# Minibinder edits against a Paenibacillus coagulation factor 5/8 type-like protein

The binder covers a surface rich in tyrosine and tryptophan, with a pair of aspartates and an arginine supplying charge. This surface belongs to a coagulation factor 5/8 type-like protein from Paenibacillus, possibly shown here as a single domain. No binder was made or tested, and all structures and outcomes are computed.

Target sequence: MALNHEFFFLPNDLHPSNRIEWYYHNRNTWKHKVELSDDIVTYIIDFLNWVPTYNPETKVEGFGLNYYGITFINNEGSKKLLNVLNSWSSLIHEAPDIINFKGPTIWREEPDGDTYWEETRNKISKTKYLLEIQKLIDFAKQSSNNKGYIMHYGI

Starting binder, 76 residues: SPSKELISKFEIMFKATRLEDLPLKEFLQRFLKFLNRNKSDSPAFKKAFQLAQKMLKDSDISTQEAIAKIKDILNQ

Backbone model:
């Protein structure tokens, strides 16, 4: 049961005054959207901390994605994002066809009442993963050329 | 206290998003993920986790009602 980070490519002349309301109204119909599961995003989230970003709700310039809420990535930040994603894509190309990542832990409750956290594996298609990464790379390319900006909505 | 720390972290997540605006299923999935990131052996954590799983499987309450029930458990 994976939750998604949602990335929207927005034109430069579109700046909603109520961004959370825009998100809920448009998230299911906006054409230029990439969804990446949180389980997948966590593999690169530390490297995304190298990307300059903006929190439009707190009006704070910073780095990396807000795990909760909204993050903006403009043309300057997208230049770094593009480099990070291209490097990650190159690394993933070296993977086998089925990538066996460490997955989330899950809560287990035995009939006798014992509880524990069970470690899982996340087996994903290299081809599908590279396709999703490429979609986000395409957003970063366009934004780095000032054709729009990226709005990220965390989980 | 572990329970107090968990509530504080939940409030940070809640403030950053409008969780009450989500459909119940989406809210509960996010809350379960939140608990997974903030693992605890406390009774309040276990009760909150069990309640959230039950509501995800079989519930017709509003997201706002679910949030209130979860907050009540976390404050125990």
């Amino acid at each position: 049961m994976a939750l998604n980070h949602e990335f929207f490519f927005l034109p430069n002349d579109l700046h909603p005054s109520n961004r959370i309301e825009w998100y809920y109204h448009n998230r299911n119909t906006w054409k230029h959207k990439v969804e990446l599961s949180d389980d997948i995003v966590t593999y690169i989230i530390d490297f995304l901390n190298w990307v300059p970003t903006y929190n439009p709700e707190t009006k704070v310039e910073g780095f990396g994605l807000n795990y909760y809420g909204i993050t903006f990535i403009n043309n300057e930040g997208s230049k770094k994002l593009l480099n990070v994603l291209n490097s990650w894509s190159s690394l993933i190309h070296e993977a086998p066809d089925i990538i066996n990542f460490k997955g989330p832990t899950i809560w287990r409750e035995e009939p006798d009442g014992d509880t524990y956290w069970e470690e899982t594996r996340n087996k994903i298609s290299k081809t599908k993963y590279l396709l999703e990464i490429q979609k986000l790379i395409d957003f970063a390319k366009q934004s780095s050329n000032n054709k729009g900006y990226i709005m990220h909505y965390g989980i | 206290s572990p329970s107090k720390e968990l509530i504080s972290k939940f409030e940070i997540m809640f403030k950053a998003t409008r969780l009450e605006d989500l459909p119940l299923k989406e809210f509960l999935q996010r809350f379960l993920k939140f608990l997974n990131r903030n693992k605890s052996d406390s009774p309040a954590f276990k009760k909150a986790f069990q309640l959230a799983q039950k509501m995800l499987k079989d519930s017709d309450i509003s997201t706002q009602e679910a949030i209130a029930k979860i907050k009540d458990i976390l404050n125990q």

The binder's first helix and the following loop meet target Tyr24, Tyr68 and Tyr153. Its second helix runs past target Arg27, Asp38, Asp39 and Tyr67, and its third lies against target Trp107 and Trp117. Each variant edits the best design so far, initially the starting binder.

## 1. p.Lys39Arg

Once p.Lys39Arg is made, predicted binding is essentially preserved. In the loop after the binder's second helix, lysine hydrogen-bonds to target Thr105 and rests against it and Trp117. Arginine keeps only the Trp117 contact, suggesting that the Thr105 bond is dispensable. Lysine stays.

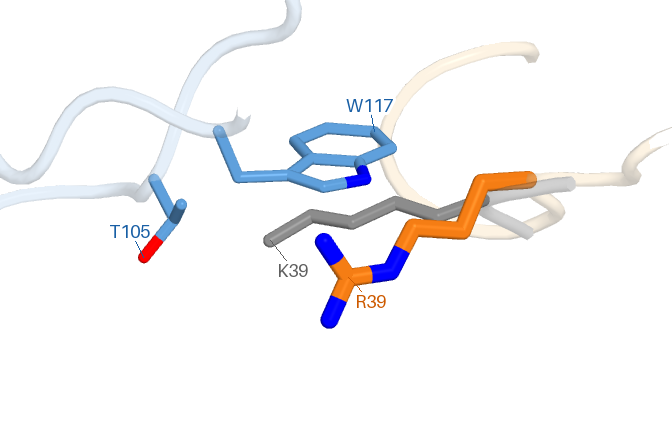
The p.Lys39Arg edit near target Thr105 and Trp117, with the old side chain gray, the new one orange and target residues blue, as in every close-up. The close-ups each come from a single predicted structure, whose polar contacts are dashed; the text follows the consensus of the predictions, so the two can differ.

## 2. p.Gln29Phe

The binder's second helix is changed by p.Gln29Phe, with no net effect on modelled binding. Both side chains lie against target Met1. A ring could suit methionine's nonpolar side chain, but it finds no additional partner, and glutamine stays.

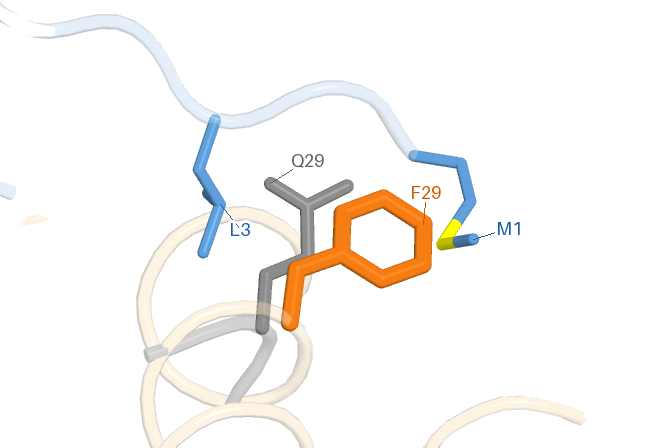
The p.Gln29Phe edit beside target Met1 and Leu3.

## 3. p.Arg37Ile

One would expect the p.Arg37Ile variant to bind more weakly than the best design so far. Late in the binder's second helix, arginine lies against target Tyr67 and hydrogen-bonds to it. Short, branched isoleucine cannot offer that side-chain bond, although the variant's placement is too uncertain to show what happens. The edit is dropped.

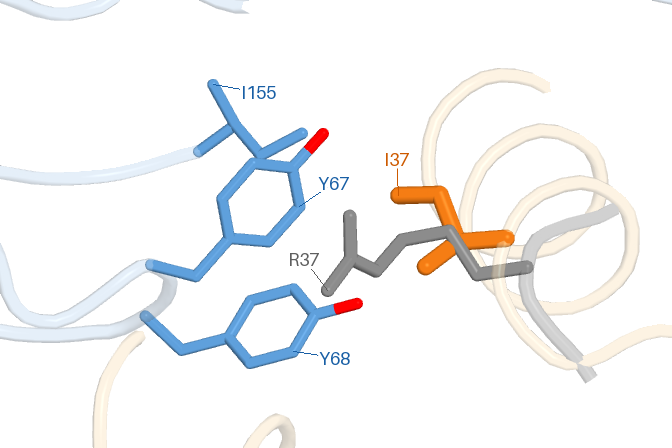
The p.Arg37Ile edit with target Tyr67, Tyr68 and Ile155.

## 4. p.Phe49Gln

With p.Phe49Gln, the predicted interaction is undermined. Phenylalanine in the binder's third helix touches both target Trp107 and Trp117, and a polar amide is probably a poor substitute against these broad rings. The variant has no reliable modelled position, and phenylalanine stays.

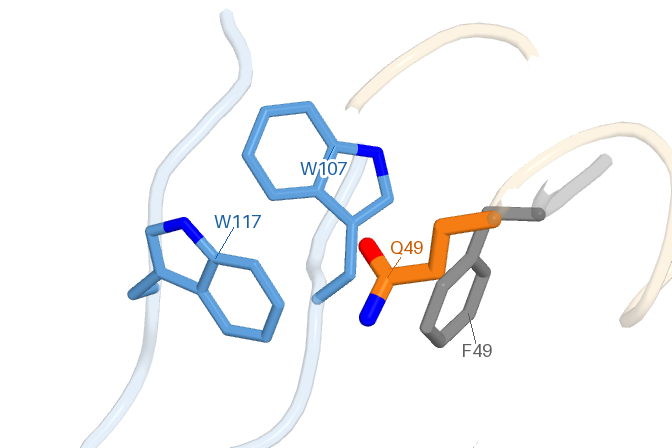
The p.Phe49Gln edit near target Trp107 and Trp117.

## 5. p.Arg37Tyr

The p.Arg37Tyr edit impairs computed binding. Tyrosine could in principle stack and hydrogen-bond with target Tyr67, yet the binder can no longer be placed with confidence. Arginine's flexibility or charge may matter here, and it is retained.

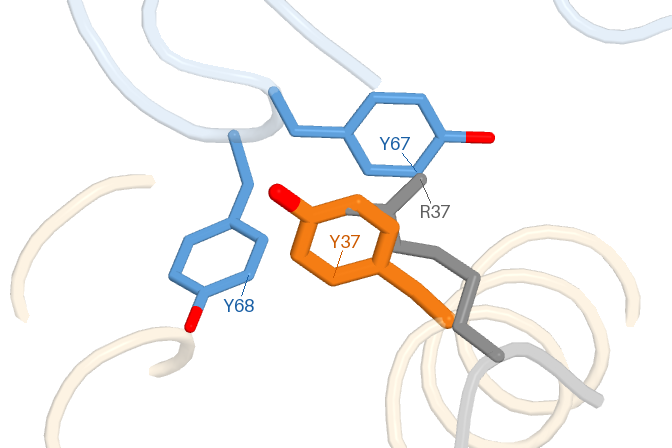
The p.Arg37Tyr edit beside target Tyr67 and Tyr68.

## 6. p.Phe45Tyr

The p.Phe45Tyr variant is expected to bind about as tightly as the best design so far. Phenylalanine in the binder's third helix touches target Trp107 and Trp117, whereas tyrosine touches only Trp117. A ring against that one tryptophan appears sufficient. The edit is not carried forward.

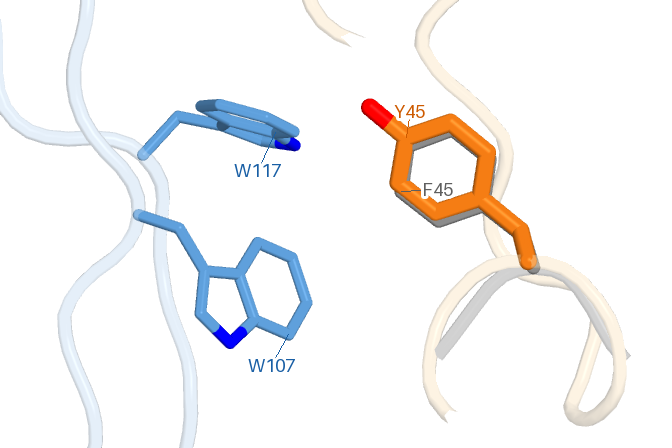
The p.Phe45Tyr edit with target Trp107 and Trp117.

## 7. p.Phe45Leu

Once p.Phe45Leu is made, the modelled interaction weakens. Leucine is hydrophobic but lacks the flat face that phenylalanine presents to the target's tryptophans, and the resulting complex is uncertain. Since tyrosine is tolerated, the position seems to need an aromatic ring. Phenylalanine stays.

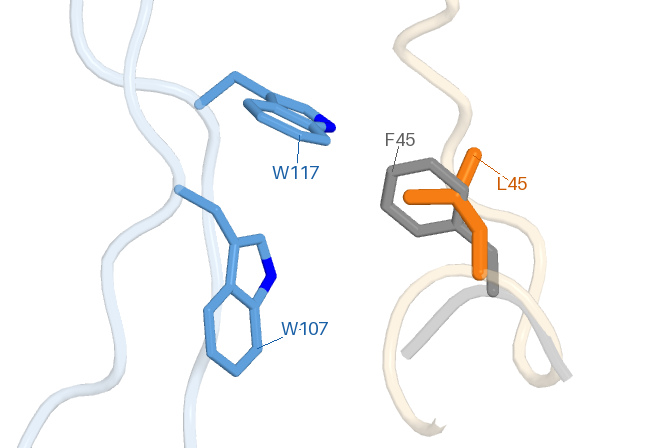
The p.Phe45Leu edit near target Trp107 and Trp117.

## 8. p.Lys33Arg

The binder is changed by p.Lys33Arg, and predicted binding is enhanced. Lysine in the second helix forms salt bridges with target Asp38 and Asp39 and lies against Leu3, Asp38 and Ile155. Arginine keeps both bridges and the Leu3 and Ile155 contacts. It gains no partner, but its broad guanidinium group may engage the carboxylates better. This becomes the best design so far.

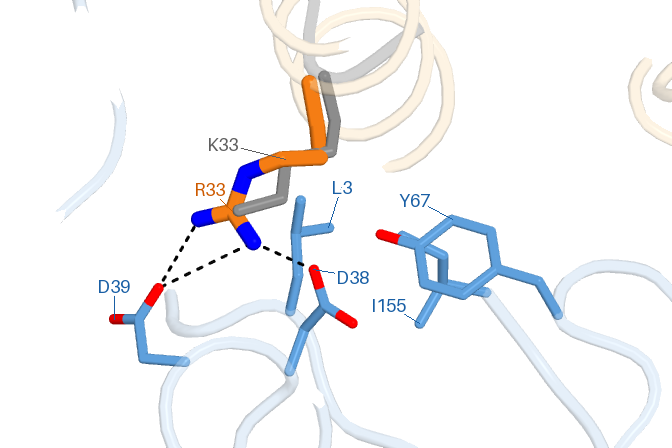
The p.Lys33Arg edit among target Leu3, Asp38, Asp39, Tyr67 and Ile155.

## 9. p.Arg33Ala

One would expect the p.Arg33Ala variant to bind less tightly. Alanine gives up both salt bridges and only grazes target Leu3 and Ile155. Binder Thr17 gains contact with target Tyr68 and backbone hydrogen bonds with Tyr24 and Tyr153, which apparently do not compensate. Arginine stays.

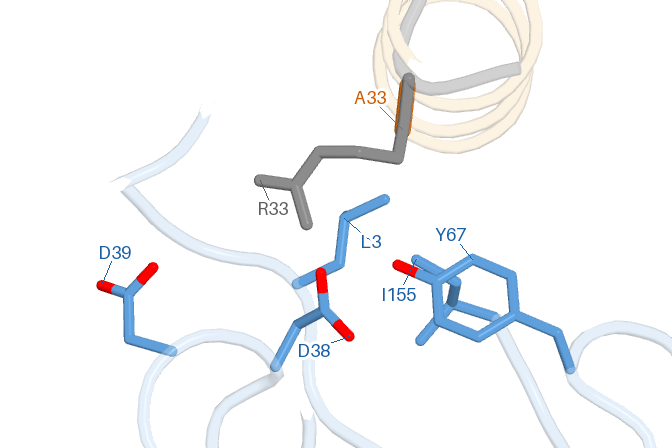
The p.Arg33Ala edit with target Leu3, Asp38, Asp39, Tyr67 and Ile155.

## 10. p.Arg33Ile

With p.Arg33Ile, the predicted interaction is severely undermined, and no dependable binding position emerges. Isoleucine might suit target Leu3 and Ile155, but it cannot pair with the aspartates, and its branched shape may also fit poorly. The edit is dropped.

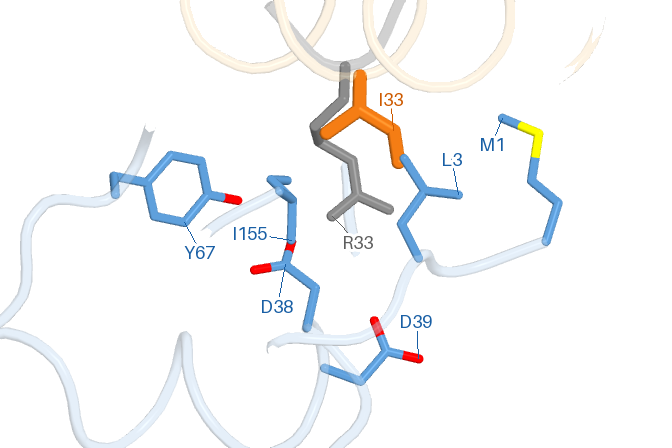
The p.Arg33Ile edit near target Met1, Leu3, Asp38, Asp39, Tyr67 and Ile155.

## 11. p.Arg33Phe

The p.Arg33Phe edit impairs modelled binding. The ring touches target Leu3, Asp38 and Ile155 but forms no salt bridges. Binder Arg37 picks up Asp38, while binder Arg30 and Phe45 lose contact with target Ile155 and Trp107, respectively. Bulk seems unable to replace the positive charge, so arginine stays.

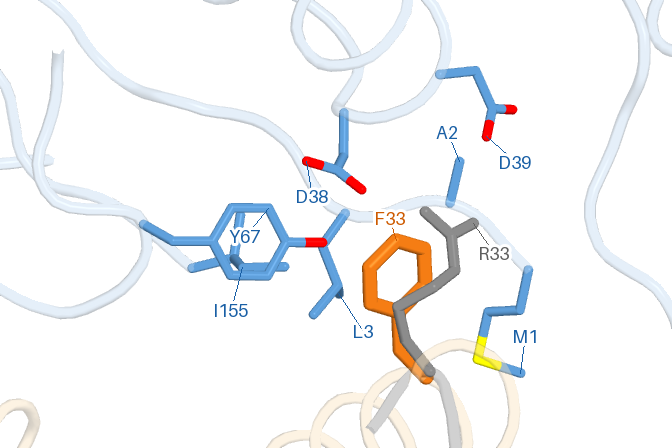
The p.Arg33Phe edit among target Met1, Ala2, Leu3, Asp38, Asp39, Tyr67 and Ile155.

## 12. p.Glu26Gln

The p.Glu26Gln variant is expected to bind more weakly. Glutamate in the binder's second helix forms a salt bridge with target Arg27, whereas neutral glutamine rests on Met1. Contacts also shift elsewhere, with binder Arg18 and Asp21 losing their links to target Tyr24. The similar size of the two side chains points to charge as the cause. Glutamate stays.

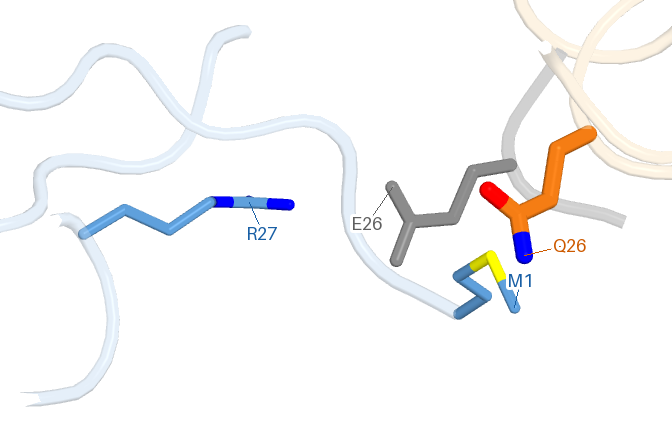
The p.Glu26Gln edit beside target Met1 and Arg27.

## 13. p.Phe34Leu

Once p.Phe34Leu is made, the computed interaction is greatly weakened and the binder's placement becomes doubtful. This second-helix phenylalanine only brushes target Tyr68, so direct contacts do not explain the loss. It may support the binder's own fold, and it is retained.

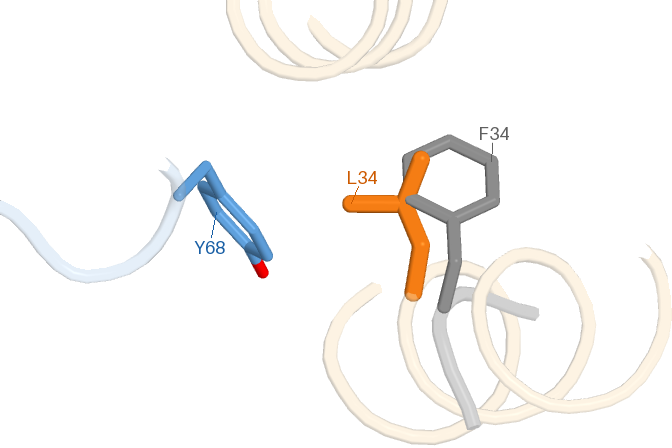
The p.Phe34Leu edit near target Tyr68.

## 14. p.Arg37His

The binder is changed by p.Arg37His, and predicted binding suffers. In the best design so far, arginine simply lies against target Tyr67. Histidine keeps that contact and adds hydrogen bonds to target Asp38 and Tyr67, so the contacts do not account for the result. Arginine stays.

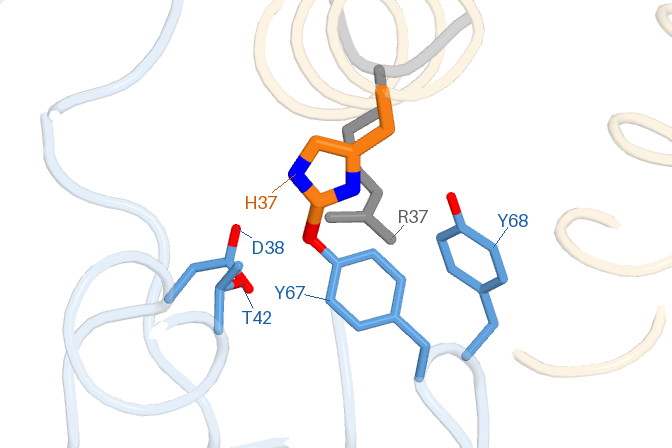
The p.Arg37His edit with target Asp38, Thr42, Tyr67 and Tyr68.

## 15. p.Asp21Phe

One would expect the p.Asp21Phe variant to bind much more tightly. Both residues touch target Tyr24 from the loop after the binder's first helix, but a ring probably complements tyrosine far better than a carboxylate does. Binder Thr17 gains backbone hydrogen bonds with target Tyr24 and Tyr153, though these also appear in variants that fare worse. This becomes the best design so far.

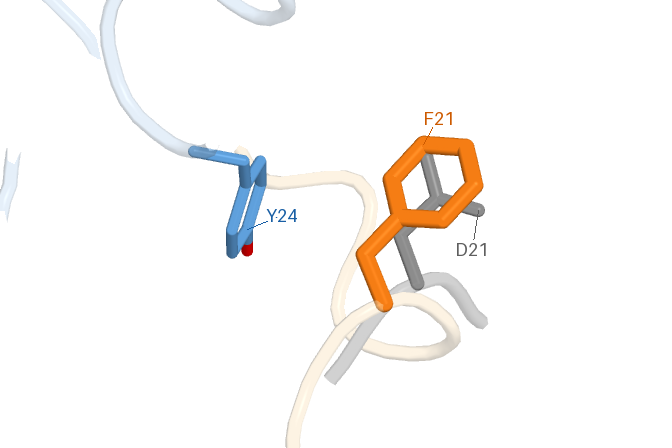
The p.Asp21Phe edit beside target Tyr24.

## 16. p.Leu22Phe

With p.Leu22Phe, the predicted interaction is strengthened. In the same binder loop, leucine touches only target Tyr24, while phenylalanine also reaches Arg27 and Tyr153. The larger ring plausibly fills the space among them, meeting two aromatic partners and a cation. The edit is carried forward.

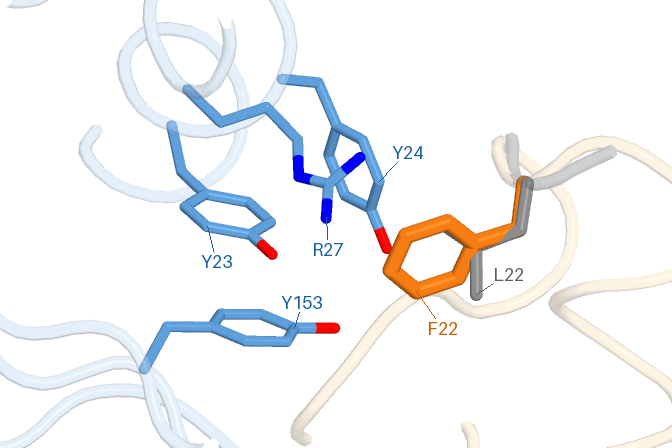
The p.Leu22Phe edit among target Tyr23, Tyr24, Arg27 and Tyr153.

## 17. p.Arg37Phe

The p.Arg37Phe edit sharply impairs modelled binding. Arginine's contact with target Tyr67 disappears, and the ring merely skims Tyr68. Together with the isoleucine, tyrosine and histidine variants, this suggests a need for a long, flexible, positively charged side chain. Arginine stays.

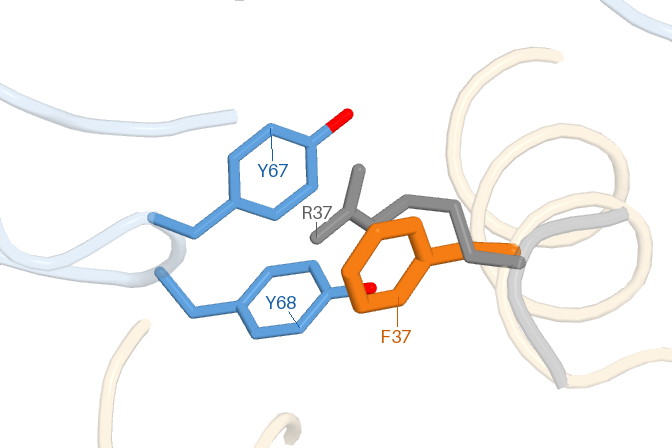
The p.Arg37Phe edit near target Tyr67 and Tyr68.

## 18. p.Met13Phe

The p.Met13Phe variant is expected to bind far more weakly. Both side chains meet target Tyr68 from the binder's first helix. With phenylalanine, however, binder Thr17 and Arg18 lose backbone hydrogen bonds with target Tyr24, although binder Phe21 gains one and binder Arg30 finds new polar partners. The rigid ring may displace the helix and loop where methionine can adapt. Methionine stays.

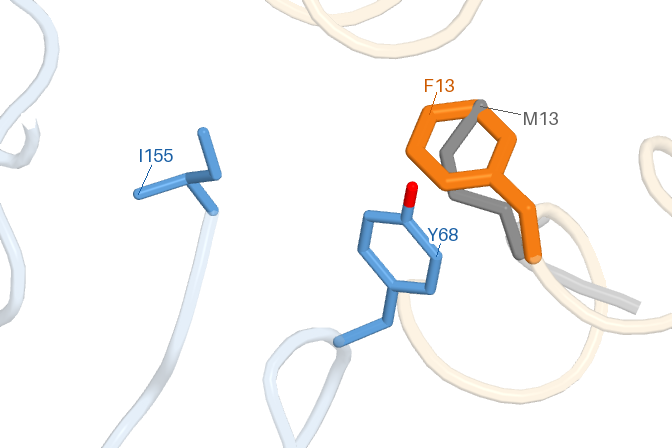
The p.Met13Phe edit with target Tyr68 and Ile155.

## What the target wants from a binder

The best design overall carries p.Asp21Phe + p.Leu22Phe + p.Lys33Arg. It has a confidently modelled interface and is predicted to bind much better than the starting binder.

Final sequence: SPSKELISKFEIMFKATRLEFFPLKEFLQRFLRFLNRNKSDSPAFKKAFQLAQKMLKDSDISTQEAIAKIKDILNQ

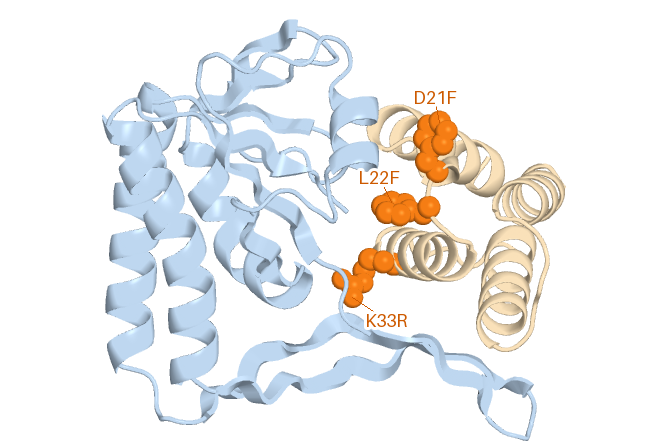
The whole final complex, with the target pale blue, the binder pale orange and side chains that differ from the start as orange spheres.

The predictions favor aromatic rings at two sites. Binder Phe21 and Phe22 cover target Tyr24, with Phe22 extending to Arg27 and Tyr153. Binder positions 45 and 49 face the target's Trp107 and Trp117 patch, where 45 accepts phenylalanine or tyrosine and 49 prefers phenylalanine to glutamine.

Between these sites, they favor charged side chains: binder Glu26 opposite target Arg27, binder Arg37 against target Tyr67, and binder Arg33 at the target's aspartates, of which it bridges only Asp38 in the final model. Binder positions 29 and 39 tolerate the one alternative tried at each.

The predictions disfavor removing the charge at binder positions 26, 33 or 37, and putting leucine in place of Phe34 or Phe45. They also argue against adding rings wherever a target tyrosine is nearby: beside target Tyr68, flexible binder Met13 fares far better than phenylalanine.